Designing a minibinder against human Kaiso

The target was the human transcriptional regulator Kaiso.

Target sequence: GSMESRKLISATDIQYSGSLLNSLNEQRGHGLFCDVTVIVEDRKFRAHKNILSASSTYFHQLFSVAGQVVELSFIRAEIFAEILNYIYSSKIVRVRSDLLDELIKSGQLLGVKFIAELGVPLSQ

Starting binder sequence: ESAKEFARRLFRDSPQFRRLERRDQLMFLANVNPKNPEEFREVLSDEDFELLKRLAARAAEREAAQ

Every structure and binding outcome here was predicted by computation, and none was measured.

The first trial put tyrosine in place of Phe28, in the binder's third helix, and predicted affinity fell. The phenylalanine had rested against the target's Tyr58, Gln61 and Leu62. Tyrosine hydrogen bonded to the Leu62 backbone but lost Gln61, while new contacts formed elsewhere with the target's Thr57 and Glu71. The added hydroxyl probably suited this largely nonpolar patch poorly, and the starting design was kept.

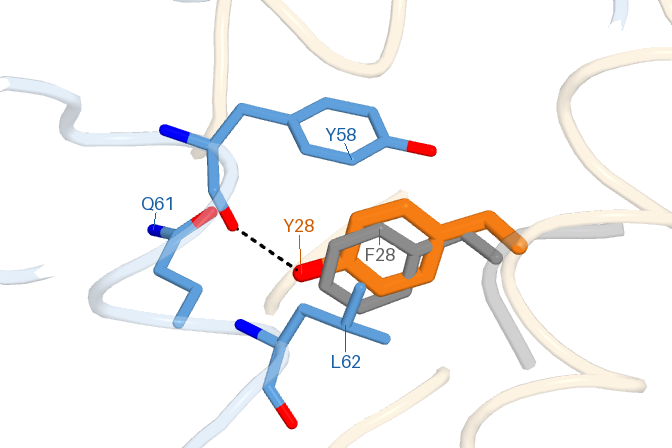
Tyrosine (orange) in place of the binder's Phe28 (gray), with the target's Tyr58, Gln61 and Leu62 in blue. Throughout, dashed lines are the polar contacts of just the one model drawn; some don't hold up in repeat predictions, and the text doesn't count them.

The second trial put valine in place of Gln16, in the second helix, and leucine in place of Arg62, in the fifth. The modelled interaction got stronger. Valine traded a hydrogen bond to the backbone of the target's Leu109 for packing against Thr57 and Tyr58. Leucine stayed against the target's Ile39 and Glu71 but gave up arginine's salt bridges to Asp42 and Glu71. Nonpolar packing may have been worth more than those polar bonds, though neither replacement can be credited alone. This became the best design so far.

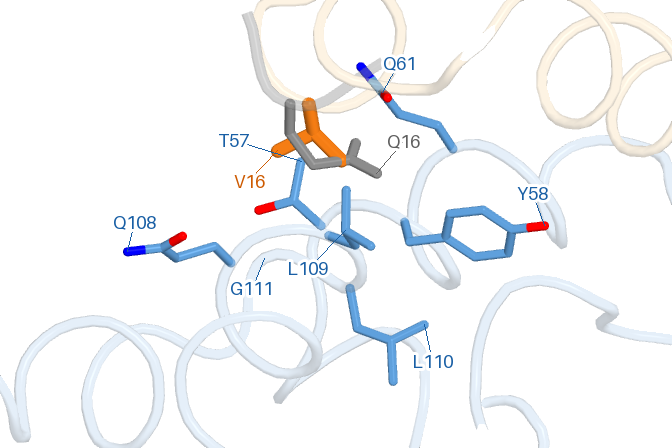
Valine in place of Gln16, near the target's Thr57, Tyr58 and Leu109.

Building on that design, the third trial placed tyrosine at the binder's Phe6 and methionine in place of Glu63, for a predicted loss. Phe6, in the first helix, had only grazed the target's Gln61, Ser64 and Val65, whereas tyrosine bonded to the Gln61 backbone and leaned on Val65. Methionine, in the fifth helix, met the target's Val69 just as glutamate had. The binder's Leu20 lost its contact with the target's Leu109, which may have outweighed the local gains. Both replacements were dropped.

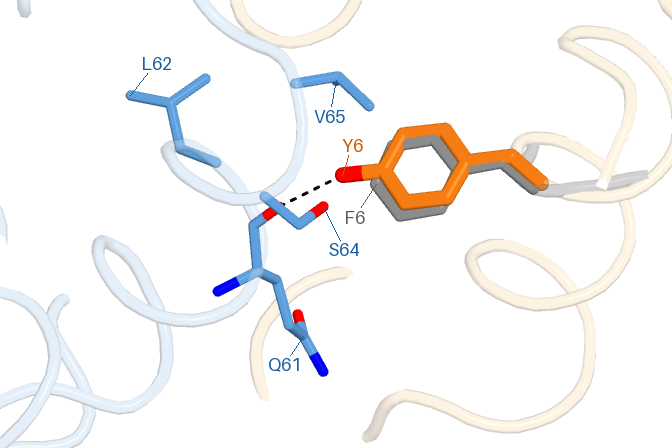
Tyrosine in place of Phe6, beside the target's Gln61, Ser64 and Val65.

Proline in place of Glu63, the fourth trial, was predicted to diminish binding. Glutamate's packing against the target's Val69 gave way to glancing contact with Val69 and Lys44. The binder's Leu62 shifted from the target's Glu71 to Val69, and the binder's Gln66 lost Val69. Proline cannot donate a backbone hydrogen bond, so it plausibly distorted the end of the helix.

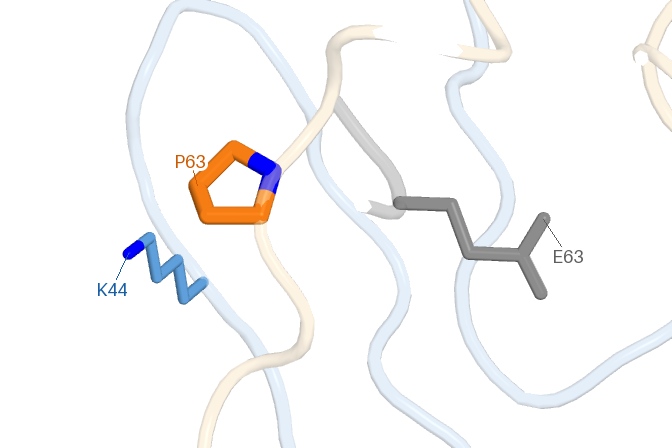
Proline in place of Glu63 near the target's Lys44, with the old binder laid onto the new pose.

The fifth trial used leucine in place of both Asn31 and Val32, in the third helix. Predicted affinity fell sharply. Asn31 had lain against the target's Val70 and hydrogen bonded to the Glu71 backbone, while Val32 had covered the target's Val65. The variant could not be placed reliably, so its contacts are unknown. A leucine side chain cannot make asparagine's hydrogen bond, but extra bulk at position 32 could also have been responsible.

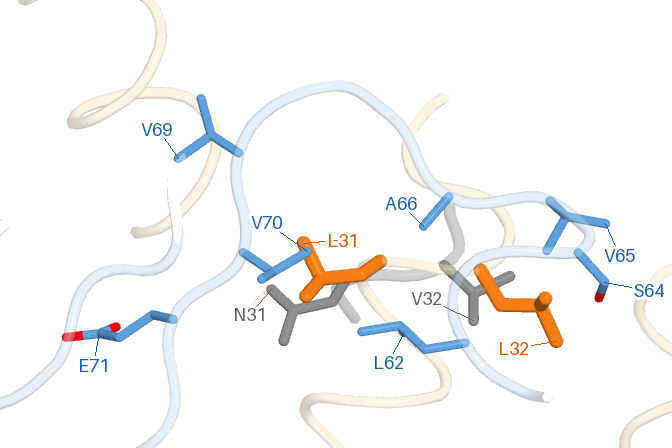
Leucines in place of Asn31 and Val32, overlaid on the earlier pose near the target's Val65, Val70 and Glu71.

With phenylalanine in place of Met27, also in the third helix, the sixth trial gave a design less likely to bind, by the model. Methionine had only brushed the target's Glu71 and Ser73, and the ring pressed against both. More contact did not help, perhaps because it covered polar groups without offering them a hydrogen bond.

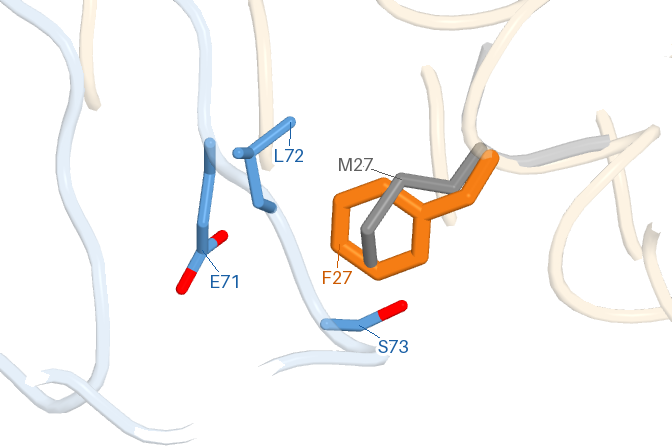
Phenylalanine in place of Met27, beside the target's Glu71, Leu72 and Ser73.

The seventh trial put threonine in place of Asn31, and the modelled interaction got much weaker. No dependable binding pose emerged. Since nothing else was changed, this showed how much the binder's position 31 mattered. Threonine is polar too, but it is shorter and branches next to the backbone, so it probably could not reproduce asparagine's bond to the backbone of the target's Glu71.

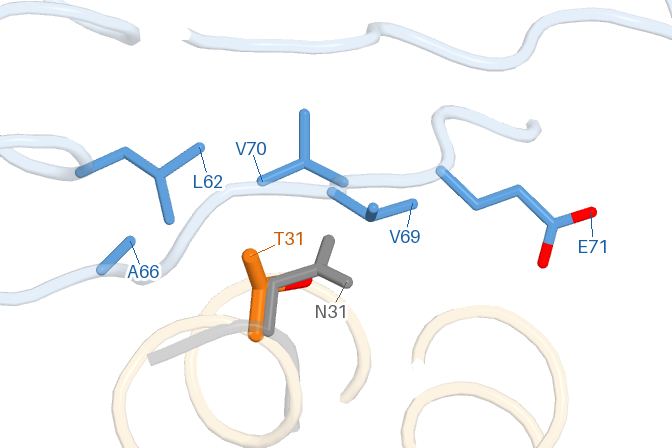
Threonine in place of Asn31, overlaid on the earlier pose near the target's Val69, Val70 and Glu71.

In the eighth trial, proline in place of Leu20 brought a large predicted loss. From the loop between the binder's second and third helices, leucine had reached a hydrophobic cluster formed by the target's Tyr58, Phe74 and Leu109. The model could not settle where the variant sat. Proline likely left that cluster unfilled, and its rigid backbone may have reshaped the loop as well.

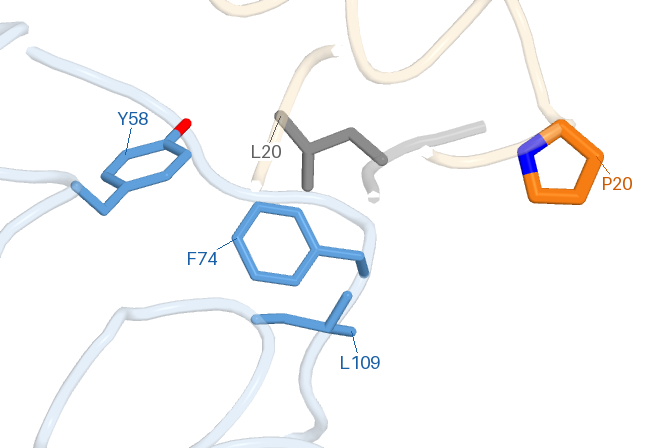
Proline in place of Leu20, overlaid on the earlier pose with the target's Tyr58, Phe74 and Leu109.

The ninth trial combined glutamine in place of Asn31 with arginine in place of the binder's Leu62. Predicted affinity was essentially unchanged. Glutamine preserved the contact with the target's Val70 and the bond to the Glu71 backbone, which suggests that a side-chain amide was the useful feature. Arginine restored a salt bridge to Glu71, and the binder's Glu63 left the target's Val69 to bond with the Gln68 backbone. Opposing effects could have cancelled, and the second trial's design remained the best so far.

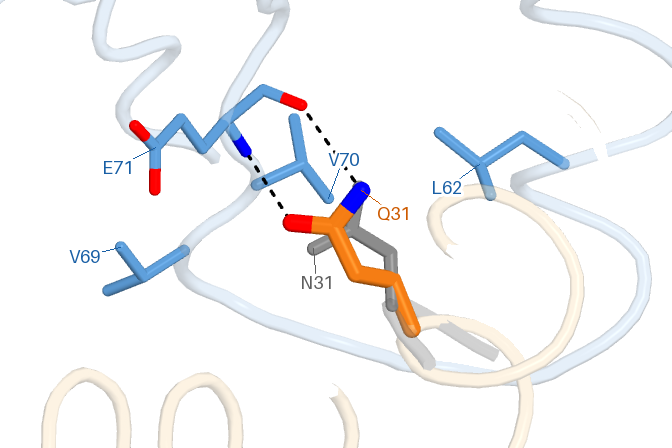
Glutamine in place of Asn31, beside the target's Val70 and Glu71.

Methionine went in place of both Arg19 and Phe28 in the tenth trial, and the modelled interaction weakened. Arg19, in the second helix, had lain across the target's Gln108 and Leu109, and methionine kept only Leu109. Met28 reached the same target residues as the ring it replaced. Either the lost Gln108 contact or the exchange of a rigid ring for a flexible chain could explain the result.

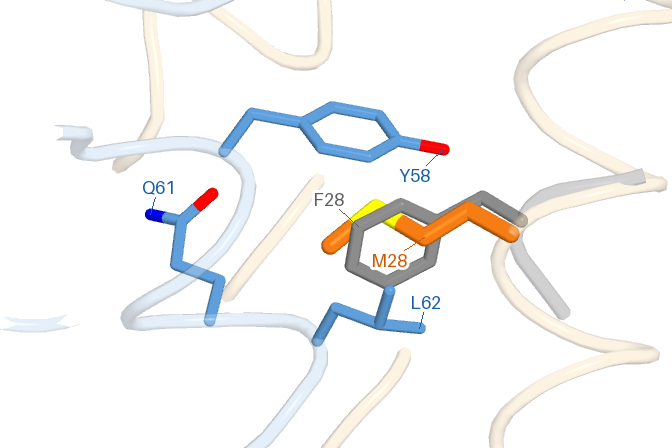
Methionine in place of Phe28, with the target's Tyr58, Gln61 and Leu62.

The eleventh trial paired threonine in place of Asn31 with histidine in place of Arg58. By the model, this design was far less likely to bind, and it had no trustworthy pose. Arg58, in the fifth helix, had formed a salt bridge with the target's Glu71, which a shorter, mostly neutral histidine would struggle to keep. However, Thr31 had already caused a large predicted loss alone, so the histidine's share is unknown.

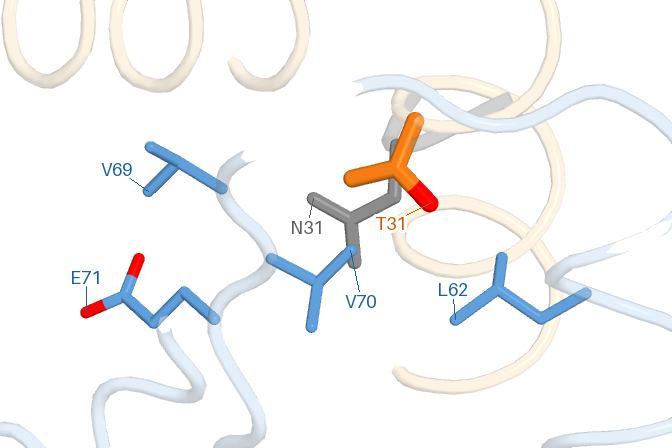
Threonine in place of Asn31, laid onto the earlier pose beside the target's Leu62, Val70 and Glu71.

For the twelfth trial, the binder took methionine in place of Leu62 and aspartate in place of Glu63. Predicted affinity dropped. Methionine met the target's Ile39 and Glu71 as leucine had, while aspartate exchanged packing on the target's Val69 for a bond to the Gln68 backbone. That exchange, or aspartate's weaker tendency to form a helix, may have been the cost, but the two replacements were not separated.

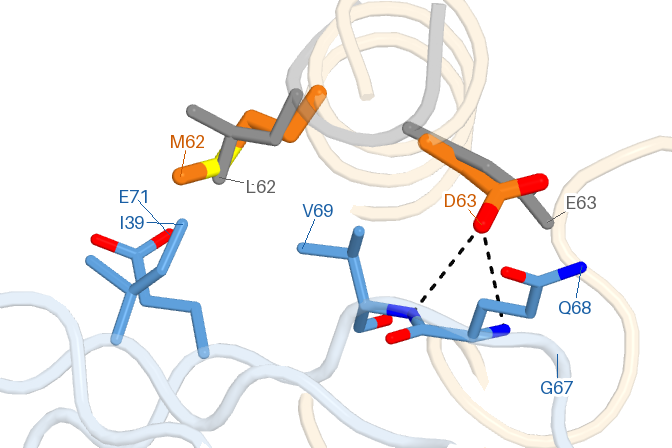
Methionine and aspartate in place of the binder's Leu62 and Glu63, near the target's Ile39, Gln68, Val69 and Glu71.

The thirteenth trial, leucine in place of Phe28, gave a predicted loss. Leucine held on to the target's Tyr58 but missed Gln61 and Leu62. New contacts elsewhere, including the binder's Val16 with the target's Gly111 and the binder's Val32 with the target's Leu62, did not compensate. Taken with the tyrosine and methionine variants, this suggested that the site preferred the size and shape of a plain phenyl ring.

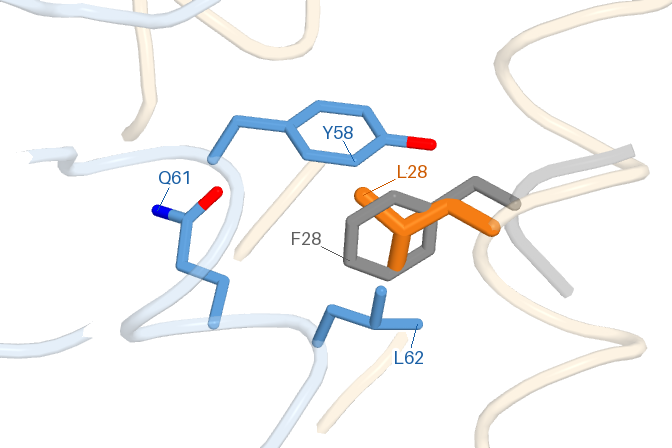
Leucine in place of Phe28, with the target's Tyr58, Gln61 and Leu62.

Glutamine in place of Leu10 and methionine in place of Leu20 made up the fourteenth trial. The modelled interaction became far weaker, leaving the binder's placement uncertain. Leu10, in the first helix, had rested on the target's Gln61, and Leu20 had occupied the hydrophobic cluster. A poorer fit in that cluster would agree with the earlier proline result, although a polar residue at position 10 could equally have done harm.

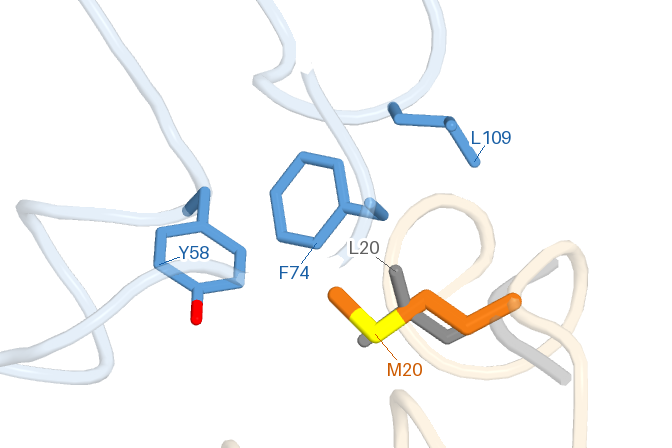
Methionine in place of Leu20, with the target's Tyr58, Phe74 and Leu109.

The fifteenth trial put valine in place of Phe6 and was predicted to diminish binding. The ring's light touch on the target's Gln61, Ser64 and Val65 disappeared, and valine found no lasting partner there. The binder's Glu63 also moved from the target's Val69 to Gly67 and the Gln68 backbone. Such modest changes explain little, though the ring may also have supported the binder's own fold.

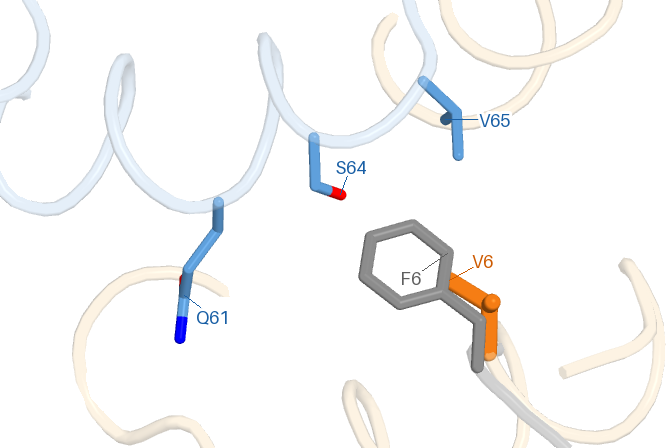
Valine in place of Phe6, near the target's Gln61, Ser64 and Val65.

The sixteenth trial put asparagine in place of Met27 and alanine in place of Val32. Predicted affinity rose. Where methionine had hardly engaged, asparagine hydrogen bonded to the backbone of the target's Glu71, joining the binder's Asn31 on that strand. Alanine gave up valine's packing and only skimmed the target's Leu62, Val65 and Ala66. The new bond is an appealing explanation, but a smaller residue at position 32 may also have let the helix sit better. Both were carried forward in the new best design so far.

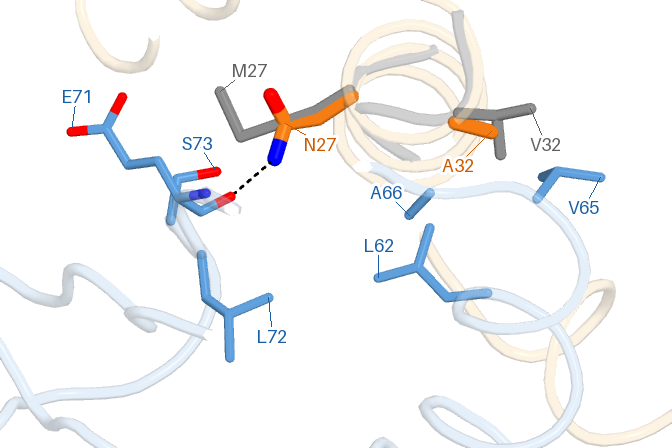
Asparagine in place of Met27 and alanine in place of Val32, near the target's Leu62, Val65, Ala66 and Glu71.

Methionine in place of Ala3, the seventeenth trial, was predicted to boost binding. Alanine, near the start of the first helix, had made no consistent contact with Kaiso. The longer methionine reached the target's Val65, plausibly covering nonpolar surface left available by the binder's small Ala32. As the only replacement, it accounted for the gain, and it joined the best design so far.

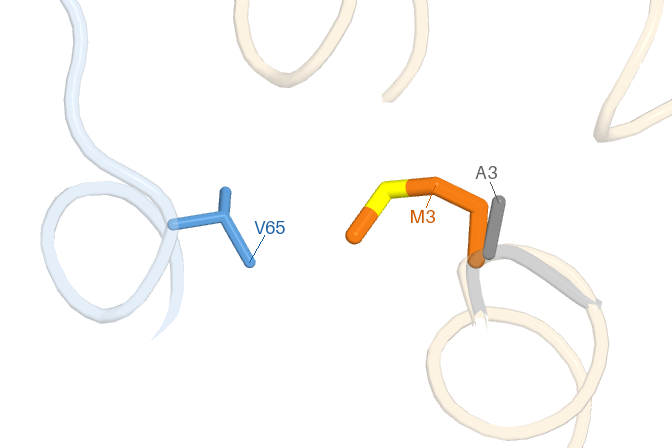
Methionine in place of Ala3, beside the target's Val65.

The eighteenth trial placed histidine at the binder's Val16, and the modelled interaction got weaker. Histidine retained the target's Thr57 but lost Tyr58. Nearby, the binder's Arg19 came away from the target's Leu109, and the binder's Leu20 from the target's Phe74. The larger, more polar ring seems to have unsettled its neighbours, and valine was retained.

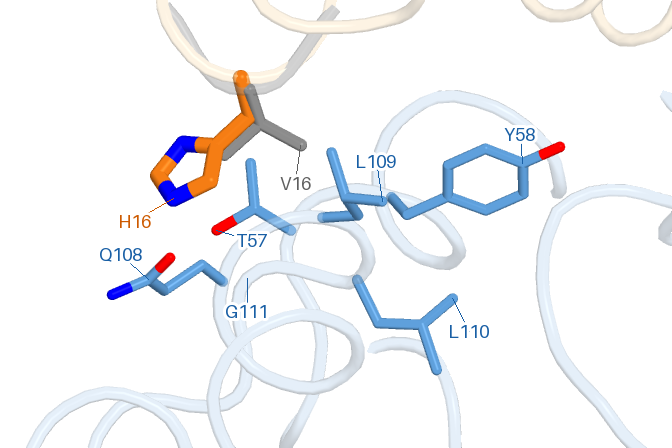
Histidine in place of Val16, near the target's Thr57, Tyr58 and Leu109.

The best design overall came from the seventeenth trial. It differed from the start by Met3, Val16, Asn27, Ala32 and Leu62, had a confidently predicted interface, and was far more likely to bind than the starting design, by the model.

Final binder sequence: ESMKEFARRLFRDSPVFRRLERRDQLNFLANANPKNPEEFREVLSDEDFELLKRLAARAAELEAAQ

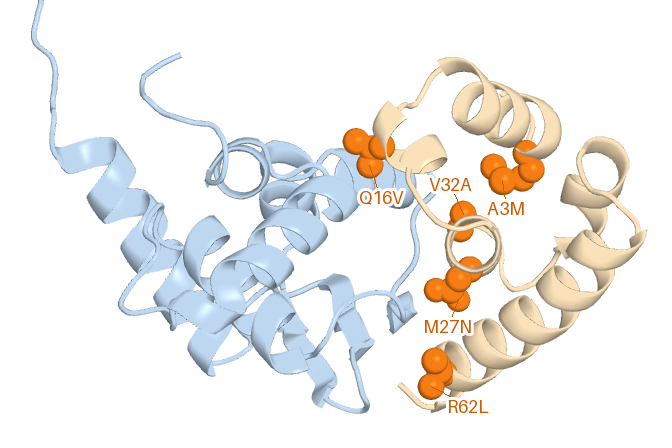
The whole final complex, with Kaiso in pale blue, the binder in pale orange and the side chains that differ from the start as orange spheres.

The predictions favored a binder built around closely fitting hydrophobic side chains: phenylalanine at position 28 against the target's Tyr58, Gln61 and Leu62, and leucine at position 20 against the target's Tyr58, Phe74 and Leu109. Beside them, compact valine at binder position 16 did better than histidine. In the first helix, methionine at position 3 and phenylalanine at position 6 supplied the reach to cover the target's Val65.

Along the target strand carrying Glu71, the predictions favored amides that could bond to the backbone: asparagine, or possibly glutamine, at binder position 31, and asparagine at 27, which was tested only together with alanine at 32. The binder's Leu10, Ser14, Arg19, Asp24, Arg58, Leu62 and Gln66 completed the modelled interface, though their separate contributions were not established. The changes to avoid, by the model, were removing the amide at 31, proline at 20 or 63, a phenyl ring at 27, and the tested substitutes for phenylalanine at 6 and 28. An added hydrogen bond or contact often accompanied a predicted loss, so each is best weighed against the packing it displaces.